# Refining a nanobody against an anticodon-binding domain, residue by residue

The surface covered here is a patchwork of helix faces and loops. One loop carries D71, R72, C73 and N74, with H30, A81 and Q82 on helices beside it. A second loop runs through K156, F157, P159 and G160. Further along lie K101 and a helix with G142, E143, M145, L146, P147 and R149. Charge of both signs sits close to greasy and aromatic patches.

The target is an aminoacyl-tRNA synthetase class I anticodon-binding domain-containing protein from *Pedobacter* sp., and the sequence shown may be only one domain of it. The binder is a nanobody, which meets its target through three loops, CDR1 to CDR3. Every structure and every verdict below was computed; none was measured in an experiment.

Residues are numbered sequentially along each chain, not by an antibody scheme. Both chains have a K101, so the text always says whose is meant.

Target: MEELISSFSVDRISKAGAKFDFEKAKWYNHEWIKNSSAESLELTVTNALSEAGIEVKEKAFLLKVIDTVKDRCNLLGDFVAQSAYFFTAPTTFDEAAVKPKWSAEKSDFFKVFASQITESATATELEEAFKALATEKSIKPGEVMLPLRVMLVGGKFGPGVFDIAVLLGATETKHRIENAVNVFNG

Starting binder: QVQLVESGGGLAKPGGSLRLSCVATGTISKDNDGGWYRQAPGKDRELVAEIDSDGATNYADSVKGRFTISRDDAKNAVYLQMSDLKSEDTAVYYCNIKDTKFAVSESDVPDYWGQGTRVTVSS

Predicted starting complex, target first:
């Protein structure tokens, strides 16, 4: 009796099985987060941001941020890294991603773009204006898309960059672009 | 599970053209980086071209002006248009897709590789 129970227990425990169970739990947790309303997540996300030193001033803005990033989260704790740049402008930038192709023409391009941003623009309108300005200045739009993301986020990852810009609003987007241009210039 | 299905390799003469296709099966987010790598006999695998989810591209110097990478997010596909082929382009070409959906840093980016498609350029 005891030998059968002991053998059964040893045979069923494995390191590979424990890793598989963890990945499956992450998948279920992602599905749960994805399907949860922003309202149902609000308190938990507010607390996680507060623990990271980030104050949420407006509930309506937080709900929009949660809806924008929740599909990018496997764990509730992931909301901090996925959303912090909506509440706090980046103080460090992935300059290695930007500087090899940085130029005076791109600096001027971003200064002009920042001056054109309006509060009423949709993400599609901002994208179209951005690409049209790049074409007007003989810059391939793909060469300026990555710098824009780094300006707003600090890094290379996140939701659609023009969706981020619309959520930040014209004043904050303009400020981040202007600050990052100064950093990349020098 | 994401699997990459590559096609379009084969024989070509110098100056010829081939179009490589890589189609991802399974669920993949729009937030992915696509790329093509190649490995010639006796050499290390090297980057040929890459394209991120915003459309930014990067090319090896040896293929600039001859090769064009593109993507079709509706089809979950990454393409490599190869023109003006040279004998030194002979290699096995590998598709790579990096899923950046959950990433906050480069080290946390899962990636997927195809099995490779052979390109031979000979006179």
């Amino acid at each position: 009796m005891e030998e059968l129970i002991s053998s059964f227990s040893v045979d069923r425990i494995s390191k590979a099985g424990a890793k598989f169970d963890f990945e499956k739990a992450k998948w279920y947790n992602h599905e749960w987060i994805k399907n949860s309303s922003a309202e149902s997540l609000e308190l938990t996300v507010t607390n996680a941001l507060s623990e990271a030193g980030i104050e949420v001033k407006e509930k309506a803005f937080l709900l929009k941020v949660i809806d924008t990033v929740k599909d990018r989260c496997n764990l509730l704790g992931d909301f901090v890294a996925q959303s912090a740049y909506f509440f706090t402008a980046p103080t460090t930038f992935d300059e290695a991603a930007v500087k090899p192709k940085w130029s005076a023409e791109k600096s001027d391009f971003f200064k002009v773009f920042a001056s054109q941003i309006t509060e009423s623009a949709t993400a599609t309108e901002l994208e179209e204006a951005f690409k049209a300005l790049a074409t007007e200045k003989s810059i391939k739009p793909g060469e300026v898309m990555l710098p824009l993301r780094v300006m707003l986020v600090g890094g290379k990852f996140g939701p659609g960059v023009f969706d981020i810009a619309v959520l930040l609003g014209a004043t904050e987007t303009k400020h981040r672009i202007e600050n990052a241009v100064n950093v990349f210039n020098g | 599970q994401v699997q990459l299905v590559e096609s379009g390799g084969g024989l070509a003469k110098p100056g010829g053209s081939l179009r490589l296709s890589c189609v991802a099966t399974g669920t993949i987010s729009k937030d992915n980086d696509g790329g093509w790598y190649r490995q010639a006999p006796g050499k290390d695998r090297e980057l040929v071209a890459e394209i991120d989810s915003d459309g930014a591209t990067n090319y090896a110097d040896s293929v600039k002006g001859r090769f064009t990478i593109s993507r079709d997010d509706a089809k979950n596909a990454v393409y490599l248009q190869m023109s003006d082929l040279k004998s030194e382009d002979t290699a096995v070409y590998y598709c790579n897709i990096k899923d950046t959906k959950f990433a906050v840093s480069e080290s946390d980016v899962p990636d997927y590789w195809g099995q490779g498609t052979r390109v031979t350029v000979s006179s």

## CDR2 and CDR3 around the 71–74 loop

Round 1 combined D54Q, T57D and K101E. Together they were predicted to strongly disfavor complex formation, so the starting design stayed the best so far. In that design, the binder's K101 in CDR3 formed a salt bridge with the target's D71, and its backbone hydrogen-bonded to R72. In CDR2, D54 paired with R149 and rested on M145, while T57 used its backbone to reach the target's K101. The altered binder gave no reliable pose, so its new contacts can't be read. One likely factor is that K101E set a negative charge against D71, though the round doesn't separate the three substitutions.

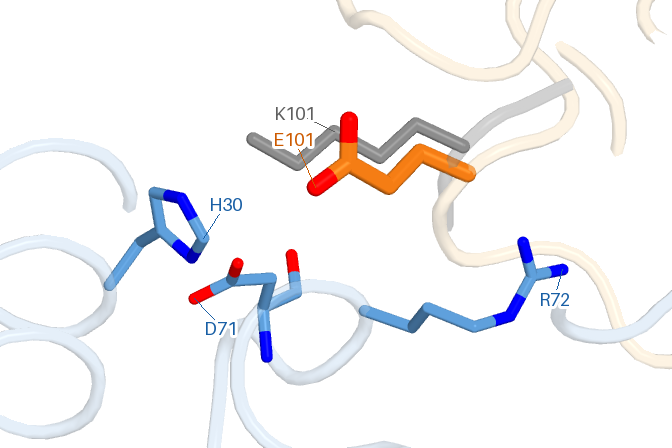
K101E on the binder, with the target's H30, D71 and R72; the old side chain is gray, the new one orange and the target's residues blue. Each close-up shows one of several predicted models, with close polar atoms joined by dashes; the text follows the consensus of the predictions, so the two can differ.

Round 2 tried A56P, N58D and K101H. These substitutions within the binding region had a roughly neutral predicted influence on binding, and none was carried forward. H101 lost the lysine's salt bridge but hydrogen-bonded to D71 and still lay against it. D58 gained a salt bridge with the target's K101, which N58 had hardly met, and P56 rested on G142. T57, however, lost its backbone bond to the target's K101. Gains and losses may simply have offset each other.

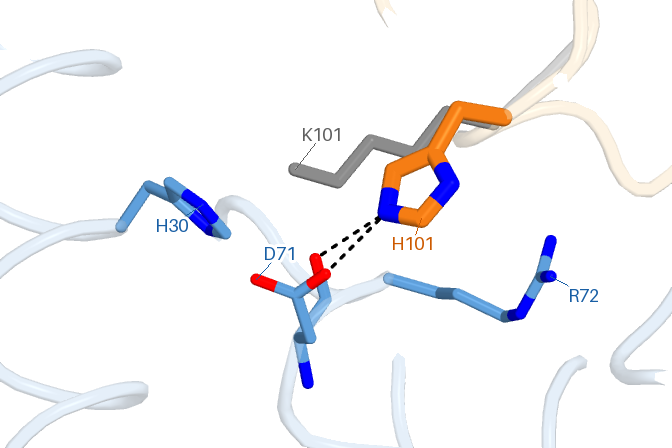
K101H on the binder, with the target's H30, D71 and R72.

In round 3 the binder was altered by D31H and F102S. Its predicted grip on the target was greatly loosened, and the best design so far was kept. D31, in CDR1, had formed a salt bridge with R72. F102, in CDR3, had nestled among H30, R72, C73 and N74, with its backbone bonded to Q82. No dependable pose came back. Serine is small and polar, so it probably could not replace the contact made by a phenylalanine ring; D31H may have added to the damage.

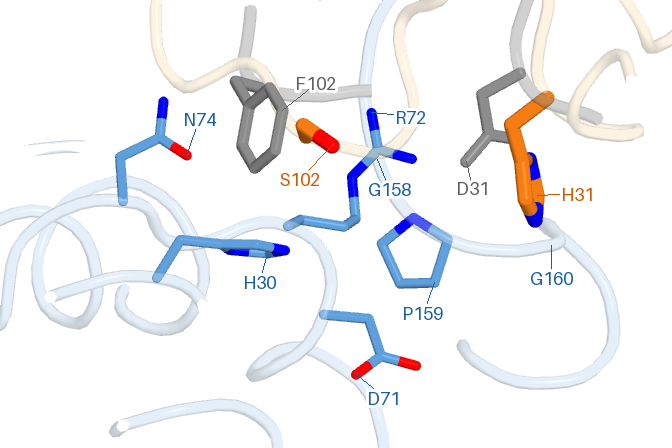
D31H and F102S on the binder, with the target's H30, D71, R72, N74, G158, P159 and G160.

## CDR3 between the 81–82 helix and the F157 loop

Round 4 brought D54Y, F102W and V104A. The set was expected to disfavor complex formation strongly, and it was dropped. V104 had been lying against A81 and Q82, beside the site filled by F102. The model could not place the new binder with confidence. Tryptophan keeps the aromatic character of F102 but is larger, so it may not have fitted the same space. The smaller A104 and the change at 54 remain possible contributors.

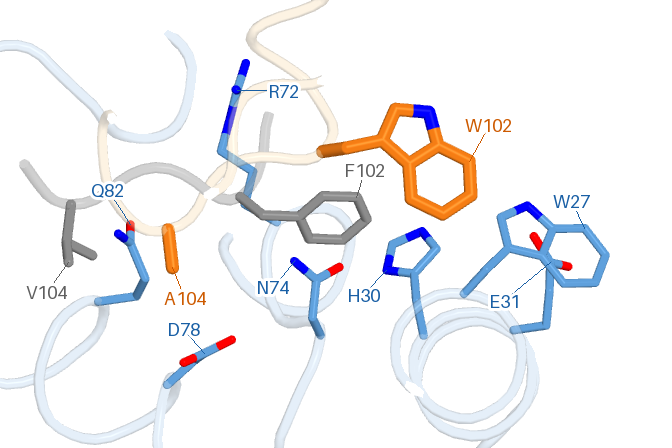
F102W and V104A on the binder, with the target's W27, H30, E31, R72, N74, D78 and Q82.

Round 5 tested G55V, V104Q and E106S. Within the binding region of the binder, this trio was modelled as nearly neutral for binding, and the best design so far did not change. Q104 kept its contact with A81, lost the one with Q82 and gained a hydrogen bond to D78. S106 gave up the salt bridge that E106 had made with K156, and V55 found no lasting partner. The polar Q104 may have made up for part of what was lost at 106.

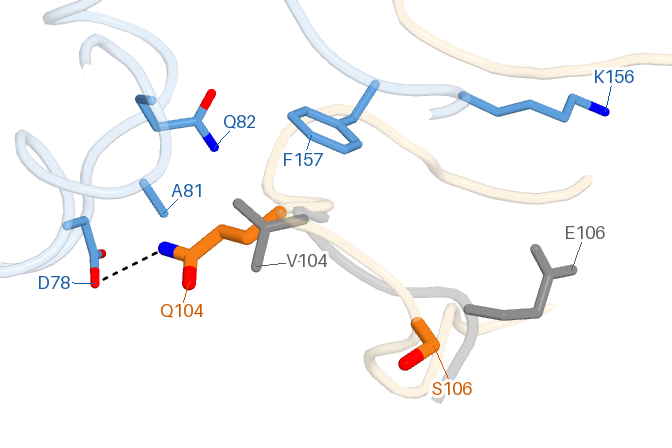
V104Q and E106S on the binder, with the target's D78, A81, Q82, K156 and F157.

For round 6 the binder was altered by D54N, F102W and A103Y. Its grip was predicted to be much looser, and the substitutions were set aside. A103 is a small residue that had rested on F157, next to the F102 site. Again no trustworthy pose was found. Two larger side chains side by side may have crowded this part of CDR3, but the contacts can't confirm it.

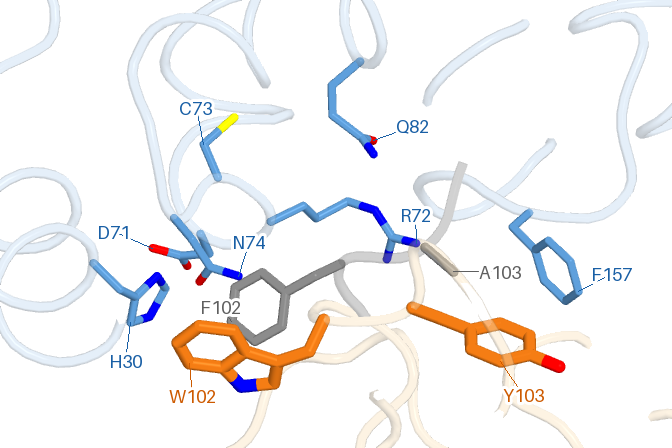
F102W and A103Y on the binder, with the target's H30, D71, R72, C73, N74, Q82 and F157.

## CDR2 beside M145 and E143

Round 7 joined D54W, A56D and D111A. This combination was predicted to favor complex formation, and all three substitutions were carried forward as the new best design. W54 gave up the salt bridge with R149 but still lay on M145. D56 formed a salt bridge with the target's K101 and touched G142 and E143, although its charge sat uncomfortably near that of E143. Position 111 met nothing before or after. Elsewhere, A103 gained a backbone bond to R72 while D31 lost its salt bridge there. The new pairing with K101 is a plausible source of the gain, but the round doesn't isolate it.

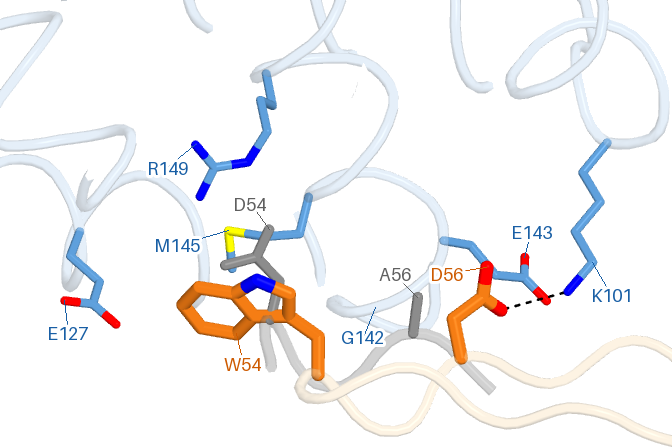
D54W and A56D on the binder, with the target's K101, E127, G142, E143, M145 and R149.

## The tip of CDR3

Round 8 set N58G, F102H and E106F on that design. The three substitutions within the binding region were predicted to disfavor binding by a wide margin, and none was kept. F102 still sat among H30, R72, C73 and N74, and E106 still paired with K156. The new contacts could not be resolved. Histidine is more polar than phenylalanine and probably suited that site less well, while E106F also removed a charge facing K156.

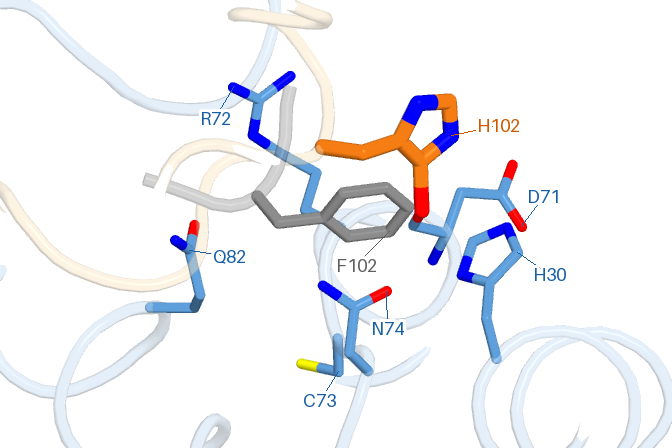
F102H on the binder, with the target's H30, D71, R72, C73, N74 and Q82.

In round 9 the binder was altered by K101D and F102V. Its computed grip was loosened severely, and the best design so far stood. K101D replaced a positive charge with a negative one opposite D71, and F102V removed an aromatic ring. Either could plausibly do harm. With no confident pose, their shares can't be told apart.

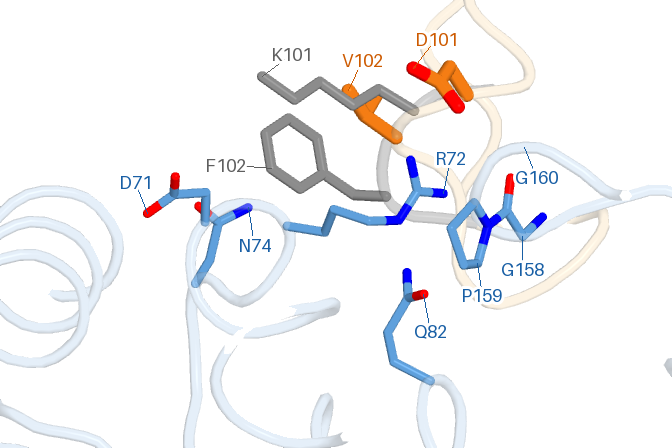
K101D and F102V on the binder, with the target's D71, R72, N74, Q82, G158, P159 and G160.

Round 10 introduced D56N, T100I and F102Y. They were predicted to disfavor complex formation strongly and were not carried forward. D56N removed the charge that had paired with the target's K101, and T100I altered a residue resting on F157. F102Y was the gentlest change yet at its position, adding only a hydroxyl to the ring. That polar group may be unwelcome there, but the model offered no reliable contacts to test the idea.

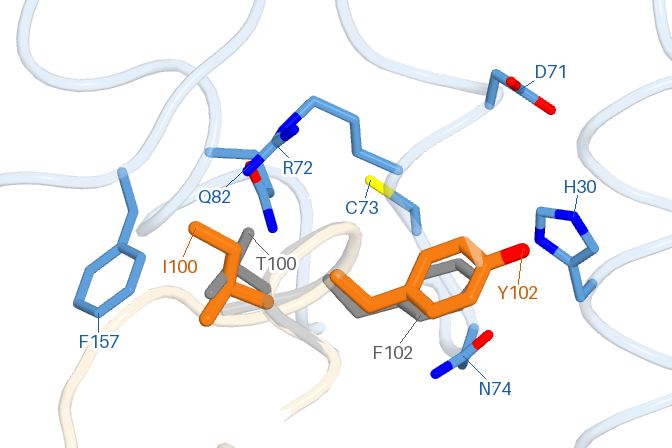
T100I and F102Y on the binder, with the target's H30, D71, R72, C73, N74, Q82 and F157.

## From R149 to K156

Round 11 paired W54Y with V109A. Within the binding region, the two were predicted to leave binding about where it was, and neither was retained. Y54 stayed on M145 and added a hydrogen bond to R149, which W54 had lacked. A109, being smaller, lost the contact that V109 had made with F157. One change may have balanced the other.

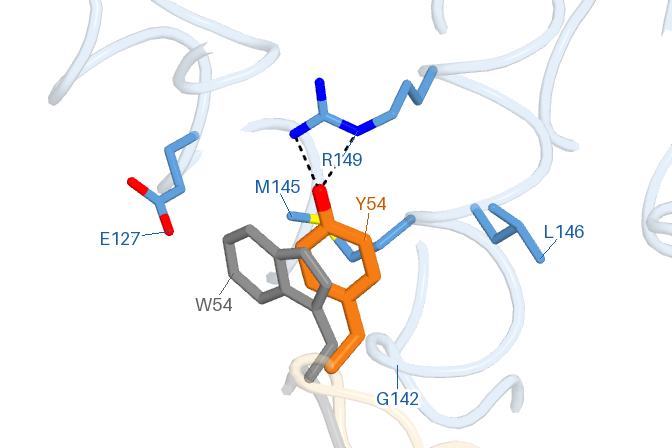
W54Y on the binder, with the target's E127, G142, M145, L146 and R149.

In round 12 the binder was altered by W54Y and E106Y. Its predicted grip was tightened, and both substitutions entered the new best design. Y54 made the same contacts as in the previous round. Y106 exchanged the salt bridge with K156 for a hydrogen bond to D94 and contact with D94, K156 and F157. D33 now formed a salt bridge with K156, and D31 regained its own with R72, while A103 lost its backbone bond to R72. Tyrosine's mix of ring and hydroxyl seems suited to both places, though the two substitutions were not separated.

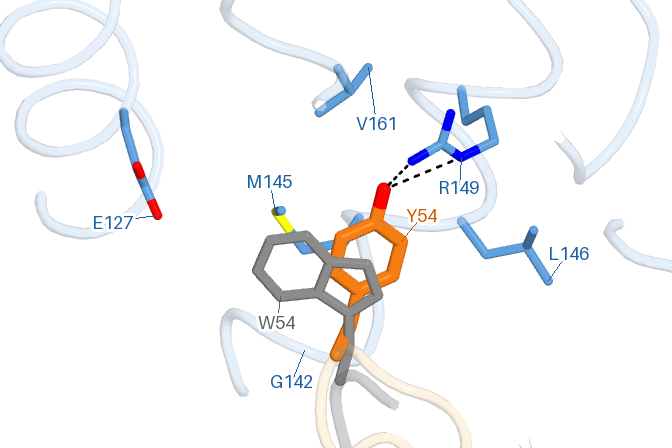
W54Y on the binder, with the target's E127, G142, M145, L146, R149 and V161.

## Position 56 and the CDR3 tip

Round 13 combined D56E, F102G and V109A. The set was predicted to disfavor complex formation strongly, so the design from round 12 remained the best. D56E kept the negative charge, and V109A had already appeared in a round that came out neutral. That makes F102G, which removed the whole side chain, the likeliest culprit. It is still an inference, since no confident pose was available.

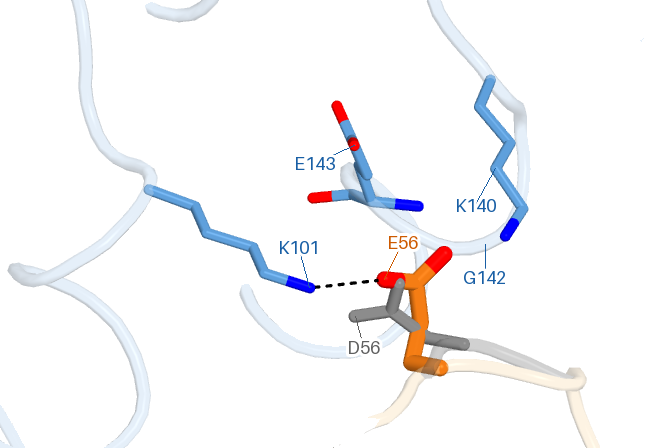
D56E on the binder, with the target's K101, K140, G142 and E143.

Round 14 tried K101D and F102Q. These substitutions within the binding region were modelled as highly unfavorable for binding, and both were discarded. The negative charge again faced D71, and a polar, non-aromatic side chain took the place of the ring. The pose was too uncertain to show which mattered more.

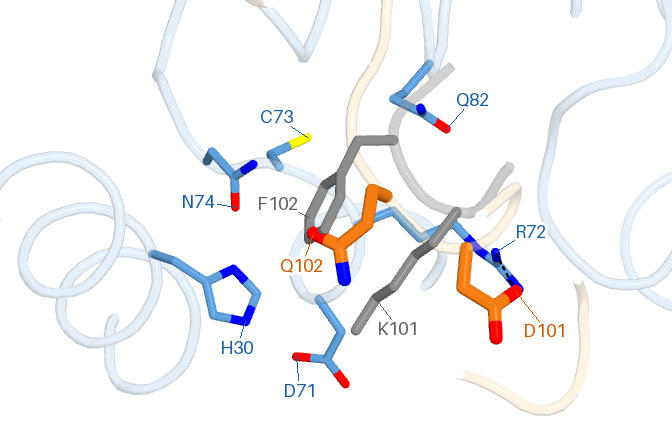
K101D and F102Q on the binder, with the target's H30, D71, R72, C73, N74 and Q82.

In round 15 the binder was altered by K30S and D56Y. Its grip on the target was predicted to be tighter, and both substitutions were carried forward. Position 30 had no steady contact before or after. Y56 gave up the salt bridge with the target's K101 but lay against K101, E143, L146 and P147, and its side chain hydrogen-bonded to the backbone of A97. Y54 also came to rest on R149. Losing a negative charge beside E143, and gaining a broad aromatic surface, may both have helped.

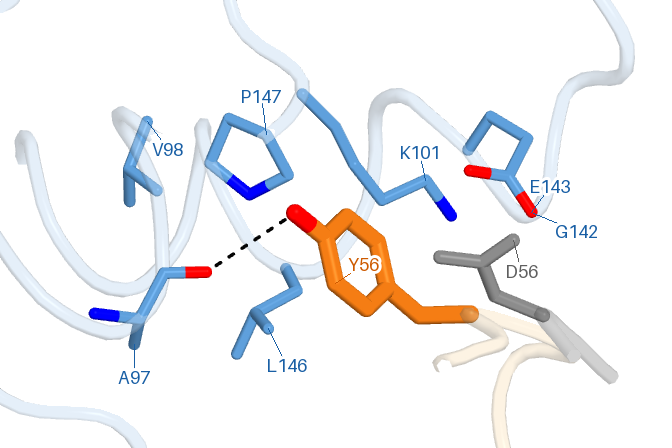
D56Y on the binder, with the target's A97, V98, K101, G142, E143, L146 and P147.

## The resulting design

The design from round 15 was the overall best, predicted to be far better than the start. It carries K30S, D54Y, A56Y, E106Y and D111A.

Final binder: QVQLVESGGGLAKPGGSLRLSCVATGTISSDNDGGWYRQAPGKDRELVAEIDSYGYTNYADSVKGRFTISRDDAKNAVYLQMSDLKSEDTAVYYCNIKDTKFAVSYSDVPAYWGQGTRVTVSS

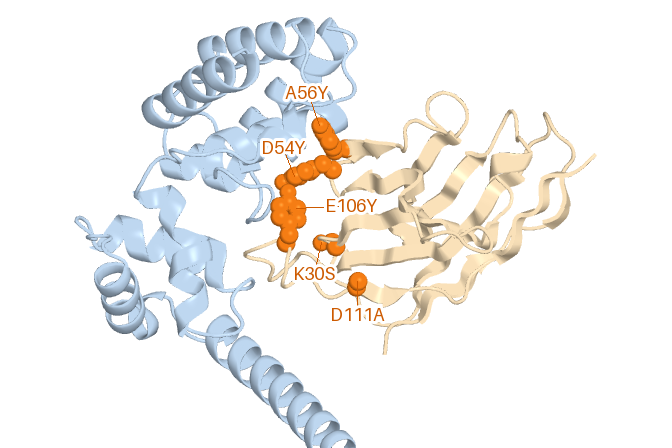
The whole final complex, with the target in pale blue, the binder in pale orange and the side chains that differ from the start as orange spheres.

## What this target wants from a binder

The predictions favor phenylalanine at 102, set among H30, R72, C73 and N74. Serine, tryptophan, histidine, valine, tyrosine, glycine and glutamine all appeared there in rounds that failed badly. Each came with other substitutions, so the case is strong but not airtight.

At the binder's 101, they favor lysine facing D71. Histidine was tolerated in one mixed round, while aspartate and glutamate appeared only in poor ones. A negative charge there is best avoided.

In CDR2, tyrosine is favored at 54, to meet M145 and R149, and at 56, to cover K101, E143, L146 and P147. Aspartate at 56 also featured in improved designs, despite sitting near E143.

At 106, tyrosine is favored beside D94, K156 and F157, with D31 and D33 supplying negative charge to R72 and K156. Positions 104 and 109 look more forgiving: glutamine and alanine, respectively, each appeared in a neutral round. The broad pattern is aromatic side chains that can also hydrogen-bond around the edge, a plain phenylalanine at 102, and charges opposite to those of the target's residues they face.